# Mutations in a minibinder against a Helicobacter YaaA family protein

The target is a YaaA family protein from Helicobacter.

Target sequence: MWILFSPSEKKRTSHSQEIQSKKGFYKDFLTPNLKEVLDSYHAFLTSASDEELKRLLGVKKLNIDEIALLQNIFKTPLLKAILRYDGVAFRALDYENLPLNSQEYIDRQVLIFSNLFGLLRANCCIPYYDVKQGIGFLEFESKKFYASYKEKYFQFLDKEKEILDLRAGFYQQCLPIPPKFLVYEPIFIKNQKKVSHYAKYYRGILLKECANKNVKTLSELENLLIEGLKILDIKRNITTSKVFIYYEVTP

Starting minibinder sequence: SRKEYILAEIKDFAARWAKLGGDVSDMSDVDLDEFTSVSDDGSEFSDSERDDIREAIDELLDSL

Modelled complex:
């Protein structure tokens, strides 16, 4: 079973499990031919106006130390993608404090959608970077990027038949999953409306529960009891091979 | 309005997140497109709406 996960905008700049960078660190990534994308990113960071940089990073004020770190992308320390991201979902997962078997489950089963490197294995070591969701630079744009690699990504995904989709909607639009896969998508509801931070939190908790219980199939997922969540409904679409699990976020 | 709902969801989660040992800096990452269904027409946010909501989020987080 693959588990598809979103990135976060908040990222760690340092961690005790960082490793020294190496020339061509990206050559073993799932996405091939990343040199041109990374050269373009570096070129943009060194030549763009302050306003262009503010847009890329989603900030009102530039941090000179952060810009210098981003510009040094080919030399900065590398960190497992699952540890690089530090948003609400990743904090809820708490990967580094999980049992070794749970960490190994995540390393094997979790794929993270990045805004620079494309599809990443959870244990793929990446440098610090920053690209605002839905923002591009030069000729690079996340949706076009994922579309250009979709056949290669689907060929990789074919190793499994079942997918737990924990992605935010933006990343679902980047790579729509074809009907040959059985896909489960959790939907989080509070007061009859969709949520943002509660959804991020419970995507992290769902992944933790899957890892701790070594969940191998989507049918096992339906039987998980998760504190703070109540199943409202399960809607199955045979034509799309999608199953929506509606969770109510309880107090 | 969608803006008022988004700000209320942030406040509610912030209270819970603080009890779990999180802080306000964790909450700047808001996926606005998750809230398109809050209005009856489900329309996408305009660039002007996005800017206005982002500014309001920043003000809210500074006040917490």
């Amino acid at each position: 079973m693959w588990i598809l996960f979103s990135p976060s905008e908040k990222k760690r700049t340092s961690h005790s499990q960082e490793i020294q960078s190496k020339k061509g660190f990206y050559k073993d990534f799932l996405t091939p031919n990343l040199k041109e994308v990374l050269d373009s990113y570096h070129a943009f960071l060194t030549s763009a106006s302050d306003e262009e940089l503010k847009r890329l990073l989603g900030v009102k004020k530039l941090n000179i130390d952060e810009i210098a770190l981003l510009q040094n992308i080919f030399k900065t320390p590398l960190l497992k993608a699952i540890l690089r991201y530090d948003g609400v979902a990743f904090r809820a997962l708490d990967y580094e404090n999980l049992p070794l078997n749970s960490q190994e489950y995540i390393d094997r089963q979790v794929l993270i959608f990045s805004n620079l490197f494309g599809l990443l294995r959870a244990n793929c070591c990446i440098p610090y970077y920053d690209v605002k969701q839905g923002i591009g630079f030069l000729e690079f744009e996340s949706k076009k990027f994922y579309a250009s690699y979709k056949e290669k990504y689907f060929q990789f995904l074919d190793k499994e038949k079942e997918i737990l989709d924990l992605r935010a909607g933006f990343y679902q639009q980047c790579l729509p999953i074809p009907p040959k896969f059985l896909v489960y998508e959790p939907i989080f509801i509070k007061n009859q409306k969709k949520v943002s931070h509660y959804a991020k939190y419970y995507r992290g908790i769902l992944l933790k529960e899957c890892a701790n219980k070594n969940v191998k199939t989507l049918s096992e997922l339906e039987n998980l009891l998760i504190e703070g969540l109540k199943i409202l409904d399960i809607k199955r679409n045979i034509t799309t091979s999608k199953v929506f699990i509606y969770y109510e976020v309880t107090p | 309005s969608r803006k008022e709902y988004i700000l209320a969801e942030i406040k509610d989660f912030a209270a819970r997140w603080a009890k779990l040992g999180g802080d306000v800096s964790d909450m700047s990452d808001v996926d606005l497109d998750e809230f398109t269904s809050v209005s009856d027409d489900g329309s996408e946010f305009s660039d002007s709406e996005r800017d206005d909501i982002r500014e309001a989020i920043d003000e809210l987080l500074d006040s917490l």

All structures here are predicted, and every verdict on binding is computed from them rather than measured.

## Candidate 1

The starting binder is the first working design. It receives proline in place of Asp26 and isoleucine in place of Glu34. Asp26, in a loop, forms salt bridges with target Lys10 and Arg91. Glu34, in helix 2, pairs with target Arg203 and hydrogen-bonds to the backbone of target Gly169.

In this binder, the mutations greatly reduce predicted binding. No reliable bound arrangement emerges. Removing acidic partners of basic target residues is a likely cause, though proline may also distort the loop.

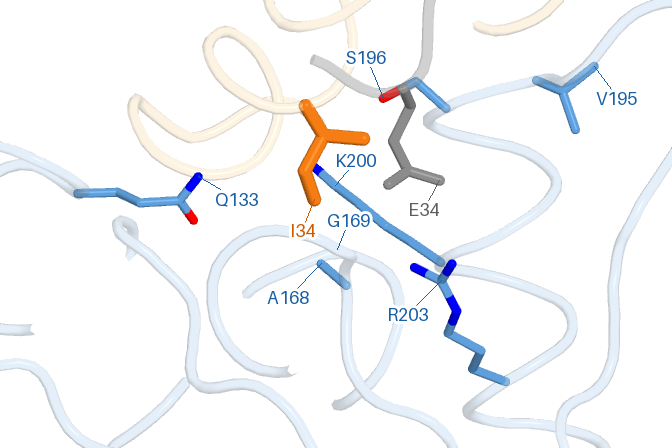
Isoleucine (orange) in place of Glu34 (gray), overlaid on the earlier pose, with target residues including Gly169 and Arg203 in blue. In every panel, a dashed line is a polar contact in that particular model; the description keeps to bonds found in a majority of the models.

## Candidate 2

Binder helix 1 takes glutamate in place of Tyr5 and asparagine in place of Trp17. Tyr5 rests on target Lys193 and hydrogen-bonds to the backbone of target Lys194, while Trp17 covers target Val88, Arg91 and Tyr201.

This pair is predicted to underperform the working design by a wide margin. The binder cannot be placed with confidence. Smaller polar groups probably cannot replace the aromatic surfaces, but either mutation could be responsible.

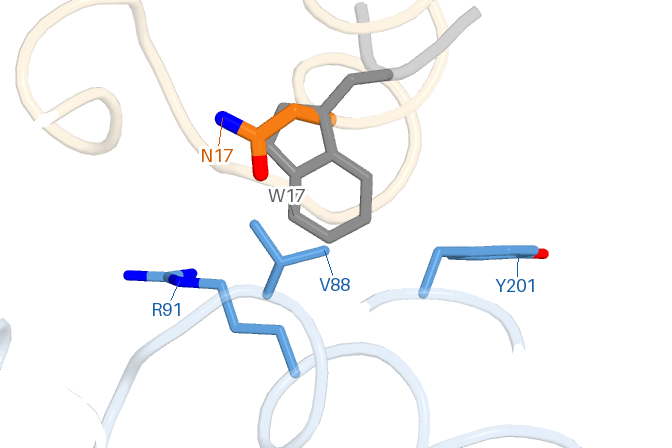
Asparagine in place of Trp17, with target Val88, Arg91 and Tyr201.

## Candidate 3

The mutations are tyrosine in place of Phe13 and lysine in place of Leu20, both in binder helix 1. Phe13 sits among target Val88, His197, Tyr198 and Tyr201, and Leu20 leans on the same Tyr201.

The prediction: a far worse binder. Its position on the target is uncertain. Each mutation brings a polar group to a nonpolar contact, where shedding water may cost more than any new bond repays.

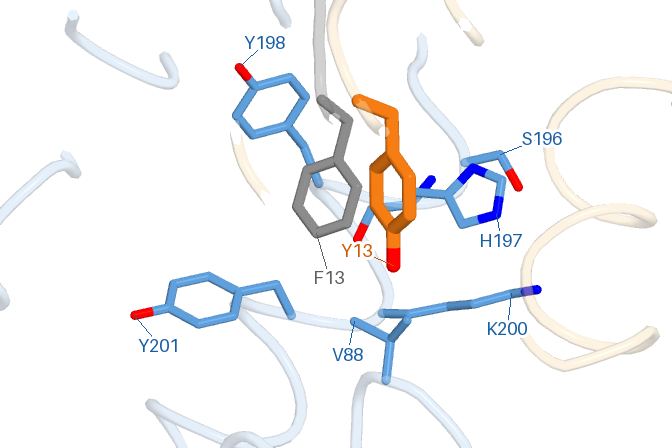
Tyrosine in place of Phe13, overlaid on the earlier pose near target Val88, His197, Tyr198 and Tyr201.

## Candidate 4

This candidate has tyrosine in place of Asp12, a helix 1 residue that forms a salt bridge with target Lys190 and both touches and hydrogen-bonds to target Tyr198.

By the model's reckoning, the variant binds much more weakly than the working design. The new ring lies against Lys190, but the salt bridge and the Tyr198 contacts disappear. Binder Glu9 also leaves target Ser196. The position appears to need its negative charge.

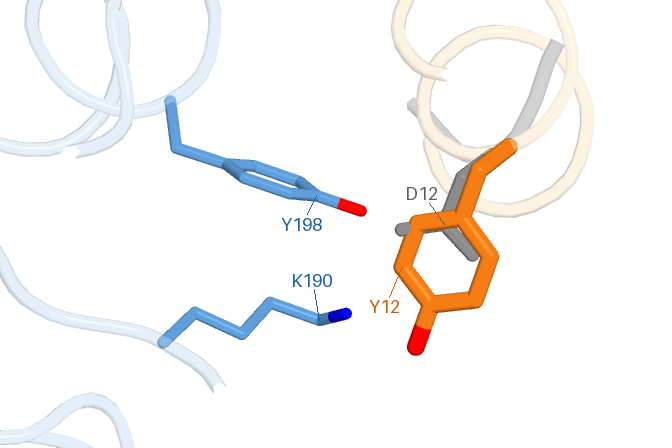
Tyrosine in place of Asp12, with target Lys190 and Tyr198.

## Candidate 5

Here the binder carries methionine in place of Phe13, whose ring meets target Val88, His197, Tyr198 and Tyr201.

The variant shows a large loss of predicted affinity. Methionine keeps His197 and Tyr198 but misses Val88 and Tyr201. The binder shifts, and its Tyr5 leaves target Lys193 and Lys194, although its Glu9 gains a salt bridge to target Lys190. A flexible chain apparently cannot fill the site as the flat ring does.

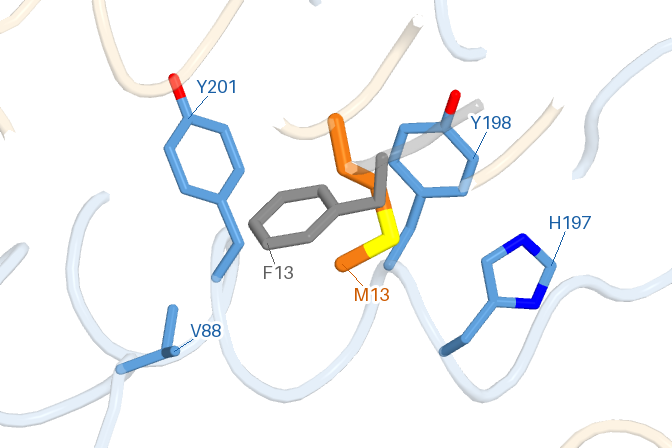
Methionine in place of Phe13, with target Val88, His197, Tyr198 and Tyr201.

## Candidate 6

Alanine in place of Phe13 is combined with arginine in place of Asp31. Phe13 occupies the site between target Val88, His197, Tyr198 and Tyr201. Asp31, in the binder's loop, only grazes target Gln133, Ala168, Gly169, Ser196 and Lys200.

The pair is worth a look because it severely impairs predicted binding. No dependable complex results. Alanine would leave the ring's site largely empty, and arginine may repel Lys200, but the effects cannot be separated.

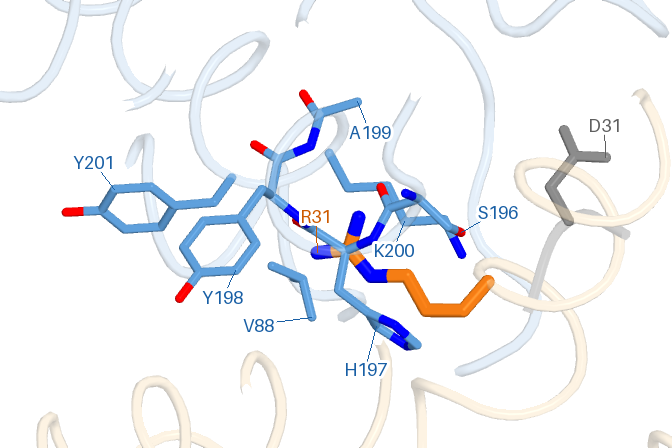
Arginine in place of Asp31, overlaid on the earlier pose, with target residues including Ser196 and Lys200.

## Candidate 7

The binder takes tryptophan in place of Phe13 and tyrosine in place of Leu20. Both original residues touch target Tyr201, and Phe13 also meets target Val88, His197 and Tyr198.

In this binder, the larger side chains sharply reduce predicted binding. The bound geometry is unresolved. Crowding around Tyr201 is a plausible cause, since extra aromatic surface helps only where there is room for it.

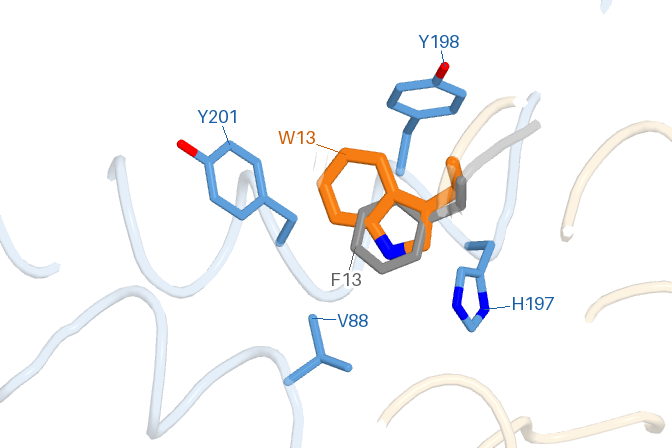
Tryptophan in place of Phe13, with target Val88, His197, Tyr198 and Tyr201.

## Candidate 8

This candidate has tryptophan in place of Tyr5 and glutamate in place of Asp12. Tyr5 contacts target Lys193 and the backbone of target Lys194, while Asp12 engages target Lys190 and Tyr198.

The pair is predicted to outperform the working design, and both mutations carry forward. Trp5 rests on Lys193 without the backbone hydrogen bond. Glu12 keeps the salt bridge to Lys190 and the hydrogen bond to Tyr198. Binder Glu9 now also pairs with Lys190, giving up its bonds to the backbone of target Ser196 and His197. Better charge pairing around Lys190 may explain the gain, though neither mutation can be credited alone.

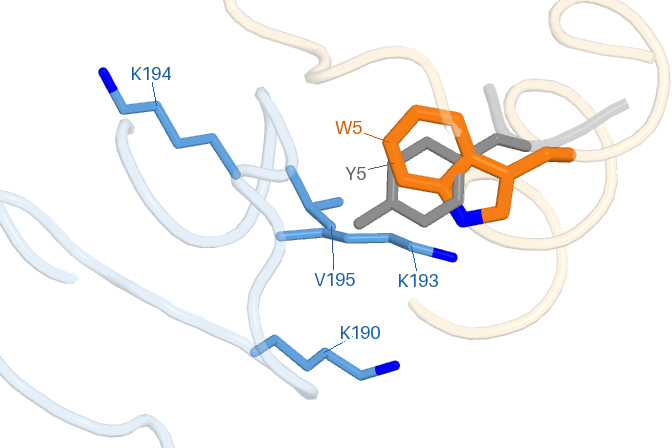
Tryptophan in place of Tyr5, with target Lys190, Lys193, Lys194 and Val195.

## Candidate 9

The sole mutation is isoleucine in place of Phe13, the binder ring that lies against target Val88, His197, Tyr198 and Tyr201.

The computed result: a much worse binder. It finds no convincing position on the target. As with methionine, hydrophobic character seems insufficient without the shape of the phenyl ring.

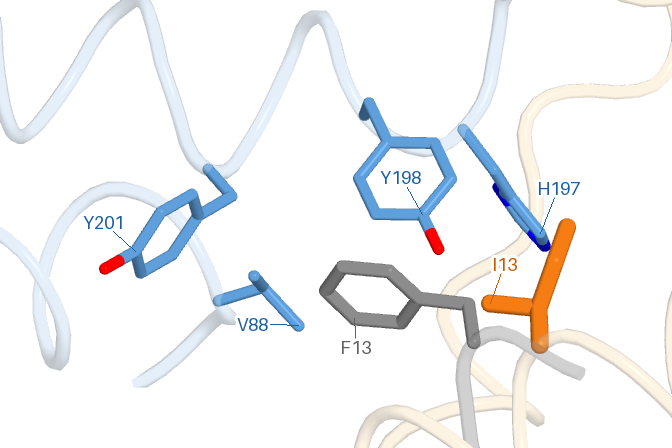
Isoleucine in place of Phe13, with target Val88, His197, Tyr198 and Tyr201.

## Candidate 10

Binder helix 1 receives tyrosine in place of Trp5, restoring the starting residue, and phenylalanine in place of Arg16. Trp5 touches target Lys193. Arg16 lies along target Tyr198 and hydrogen-bonds to target Tyr202.

By the model's reckoning, this variant is a stronger binder, and it becomes the working design. Tyr5 keeps Lys193 and regains its bond to the backbone of target Lys194. Phe16 meets target Tyr198, Tyr201 and Pro251. Several polar links go, including those from binder Glu9 to target Lys190 and from binder Glu12 to Tyr198. Broader nonpolar contact plausibly outweighs them, though the share due to each mutation is unknown.

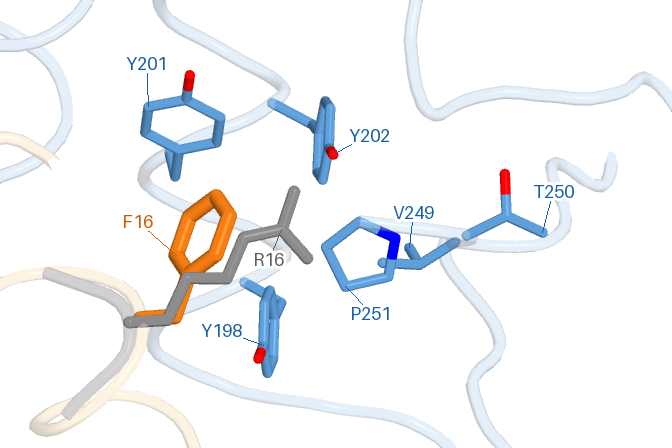
Phenylalanine in place of Arg16, with target residues including Tyr198, Tyr201, Tyr202 and Pro251.

## Candidate 11

Tryptophan in place of Phe13 accompanies leucine in place of Asp29. Phe13 contacts target Val88, His197, Tyr198 and Tyr201. Asp29, in the binder's loop, touches target Glu9 and hydrogen-bonds to its backbone.

Predicted affinity falls steeply. There is no trustworthy complex to inspect. Tryptophan may again be too bulky, and a leucine side chain cannot hydrogen-bond, so both could contribute.

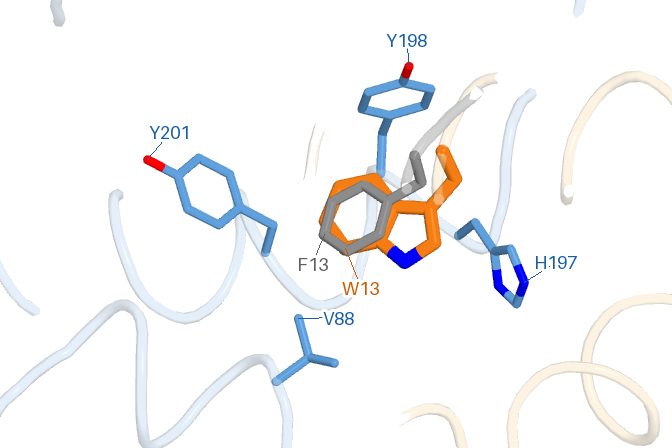
Tryptophan in place of Phe13, beside target Val88, His197, Tyr198 and Tyr201.

## Candidate 12

The binder carries tyrosine in place of Glu12 and valine in place of Trp17. Glu12 pairs with target Lys190, and Trp17 spans target Val88, Arg91 and Tyr201.

This combination merits attention because it greatly weakens modelled binding. Where the binder would sit is unclear. Tyrosine at position 12 is already costly alone in candidate 4, so the lost charge probably matters, and valine's small surface may add to the damage.

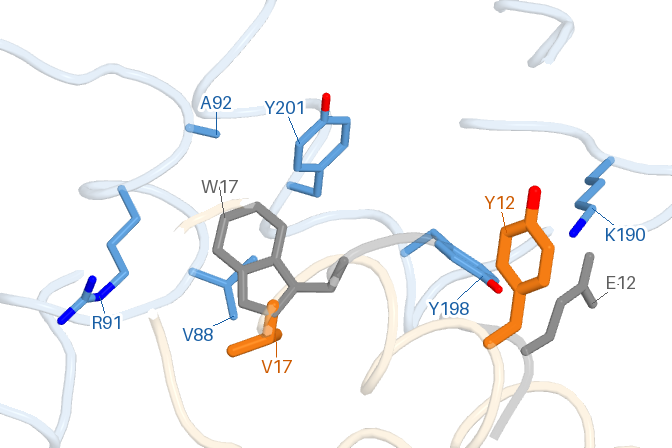
Valine in place of Trp17 and tyrosine in place of Glu12, with target residues including Val88, Arg91, Lys190 and Tyr201.

## Candidate 13

Binder helix 2 takes tyrosine in place of Phe35, which rests against target Val195 and Ser196.

In this binder, the mutation boosts predicted binding, and it joins the working design. Tyr35 leaves Val195 but stays against Ser196 and hydrogen-bonds to its backbone. Binder Glu34 now touches Val195, binder Asp29 meets target Lys200, and binder Glu9 regains target Lys190, while binder Tyr5 loses its backbone partner. The added hydroxyl probably helps by supplying a polar anchor while preserving the ring.

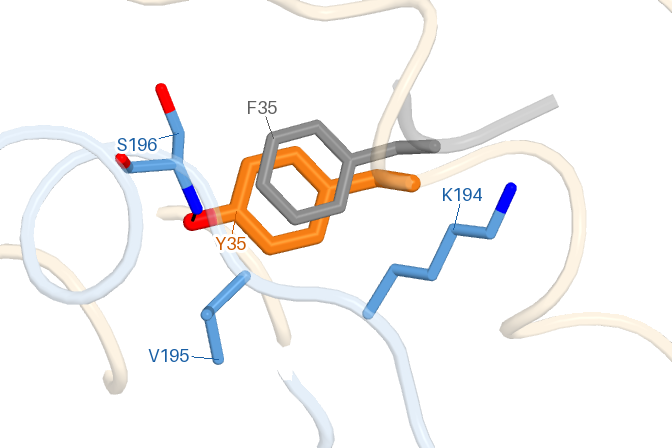
Tyrosine in place of Phe35, with target Lys194, Val195 and Ser196.

## Candidate 14

This candidate has alanine in place of Ser37, a helix 2 residue that just brushes target Lys193 and Lys194.

It is predicted to underperform the working design. Alanine makes no consistent contact with the target. Binder Glu9 loses target Lys190, and binder Glu34 loses target Val195. The serine's own faint contacts do not explain the decline, which may be indirect.

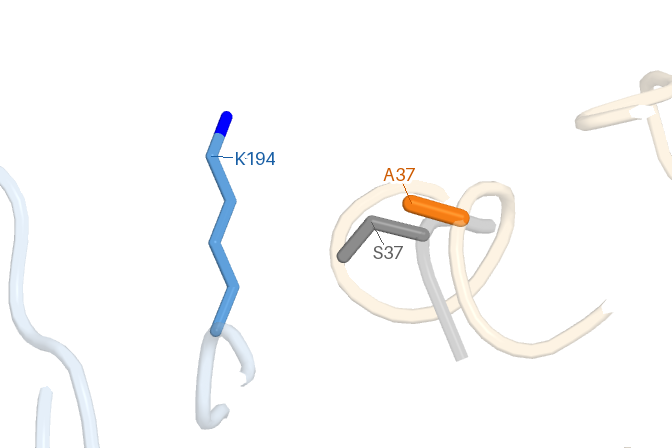
Alanine in place of Ser37, with target Lys194.

## Candidate 15

The mutations are phenylalanine in place of Trp17 and aspartate in place of Ser25. Trp17 covers target Val88, Arg91 and Tyr201, while Ser25, in the binder's loop, hydrogen-bonds to target Lys10.

The prediction: a far poorer binder. Phe17 reaches only Tyr201, and Asp25 scarcely meets Lys10 despite their opposite charges. Binder Tyr5 recovers its bond to target Lys194, but the loop loses hydrogen bonds to target Glu9 and His197. Both the smaller ring and a disturbed loop may be to blame.

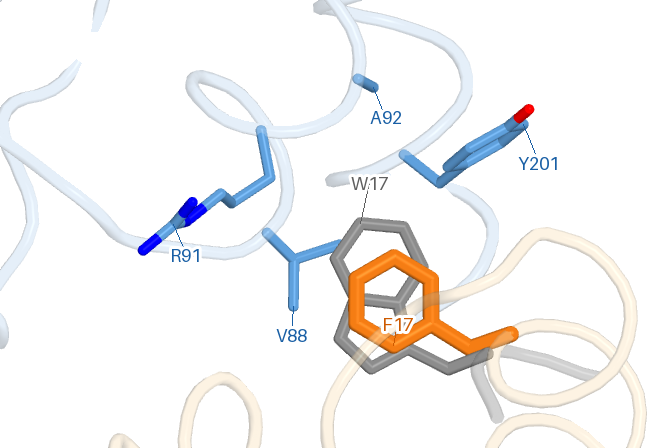
Phenylalanine in place of Trp17, with target Val88, Arg91, Ala92 and Tyr201.

## Candidate 16

The binder's loop receives asparagine in place of Asp29. The aspartate touches target Ser8, Glu9 and Lys200, and hydrogen-bonds to the backbone of that Glu9 despite their like charges. Its own backbone bonds to target His197.

By the model's reckoning, the variant is a much weaker binder than the working design. Asn29 still touches target Glu9, and bonds to target Gln133 and, through its backbone, to Lys200. Binder Asp31, however, loses its salt bridge to Lys200 and its backbone bond to target Ser196. Aspartate may hold the loop in an arrangement worth more than relief of the local repulsion.

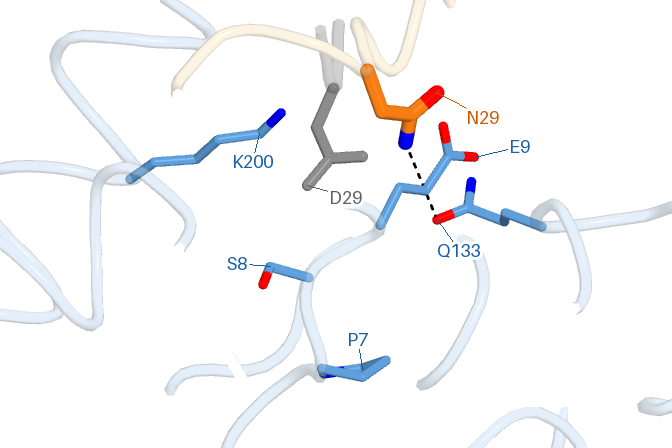
Asparagine in place of Asp29, with target residues including Ser8, Glu9, Gln133 and Lys200.

## Candidate 17

Binder helix 1 carries isoleucine in place of Phe13 and phenylalanine in place of Trp17. The original rings share target Val88 and Tyr201. Phe13 also meets target His197 and Tyr198, and Trp17 meets target Arg91.

The variant suffers a large loss in predicted affinity. No well-defined complex appears. Isoleucine alone has a similar effect in candidate 9, so this result says little about position 17.

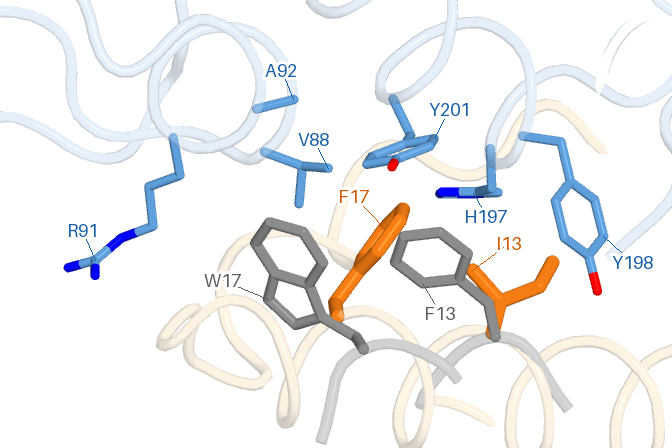
Isoleucine in place of Phe13 and phenylalanine in place of Trp17, with target residues including Val88, Arg91, His197 and Tyr201.

## Candidate 18

The binder's loop takes asparagine in place of Ser25 and leucine in place of Asp29. Ser25 hydrogen-bonds to target Lys10, and Asp29 engages target Ser8, Glu9, His197 and Lys200.

The pair is instructive because it strongly impairs predicted binding. Asn25 hardly reaches Lys10, and Leu29 retains only target Glu9, touching it and bonding to it through the binder's backbone. Binder Ser28 and Asp31 also lose hydrogen bonds. Contacts gained along helix 1 apparently cannot offset the disrupted loop, though neither mutation is isolated.

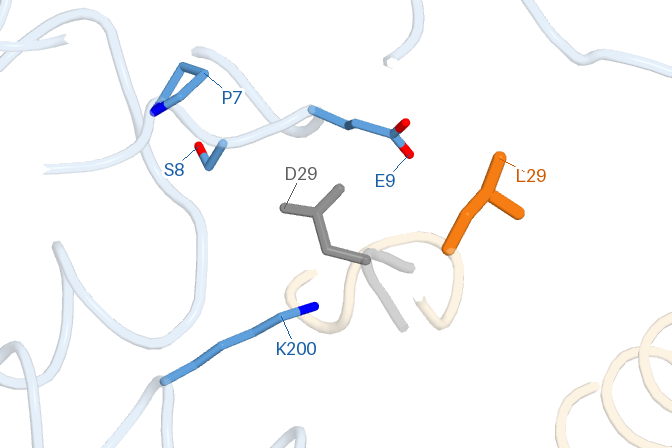
Leucine in place of Asp29, with target Pro7, Ser8, Glu9 and Lys200.

## The final design and what the predictions favor

The best design is candidate 13, which has a confidently modelled interface and is predicted to bind far better than the start. It carries glutamate in place of Asp12, phenylalanine in place of Arg16 and tyrosine in place of Phe35.

Final sequence: SRKEYILAEIKEFAAFWAKLGGDVSDMSDVDLDEYTSVSDDGSEFSDSERDDIREAIDELLDSL

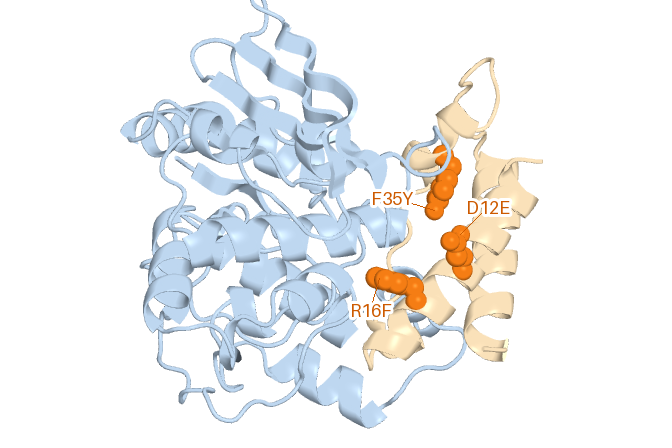
The whole final complex, with the target pale blue, the binder pale orange and side chains that differ from the start as orange spheres.

The predictions favor an aromatic, nonpolar face on binder helix 1. Phe13 fits among target Val88, His197, Tyr198 and Tyr201, and every candidate that replaces it fares far worse. Binder Phe16, Trp17 and Leu20 gather around the same Tyr201, while binder Tyr5 rests on target Lys193. The evidence for these supporting positions comes only from paired mutations.

Around that face, the predictions favor acids opposite the target's basic residues: binder Glu9 and Glu12 at target Lys190, binder Asp26 at target Lys10 and Arg91, binder Asp31 at target Lys200, and binder Glu34 at target Arg203. They also favor tyrosine at binder position 35, where it bonds to the backbone of target Ser196, and keeping binder Asp29 and Ser37.

The changes to avoid in the binder are reshaping Phe13, trading the acid at position 12 for a ring, neutralizing Asp29 merely because a like charge lies nearby, and probably shrinking Trp17.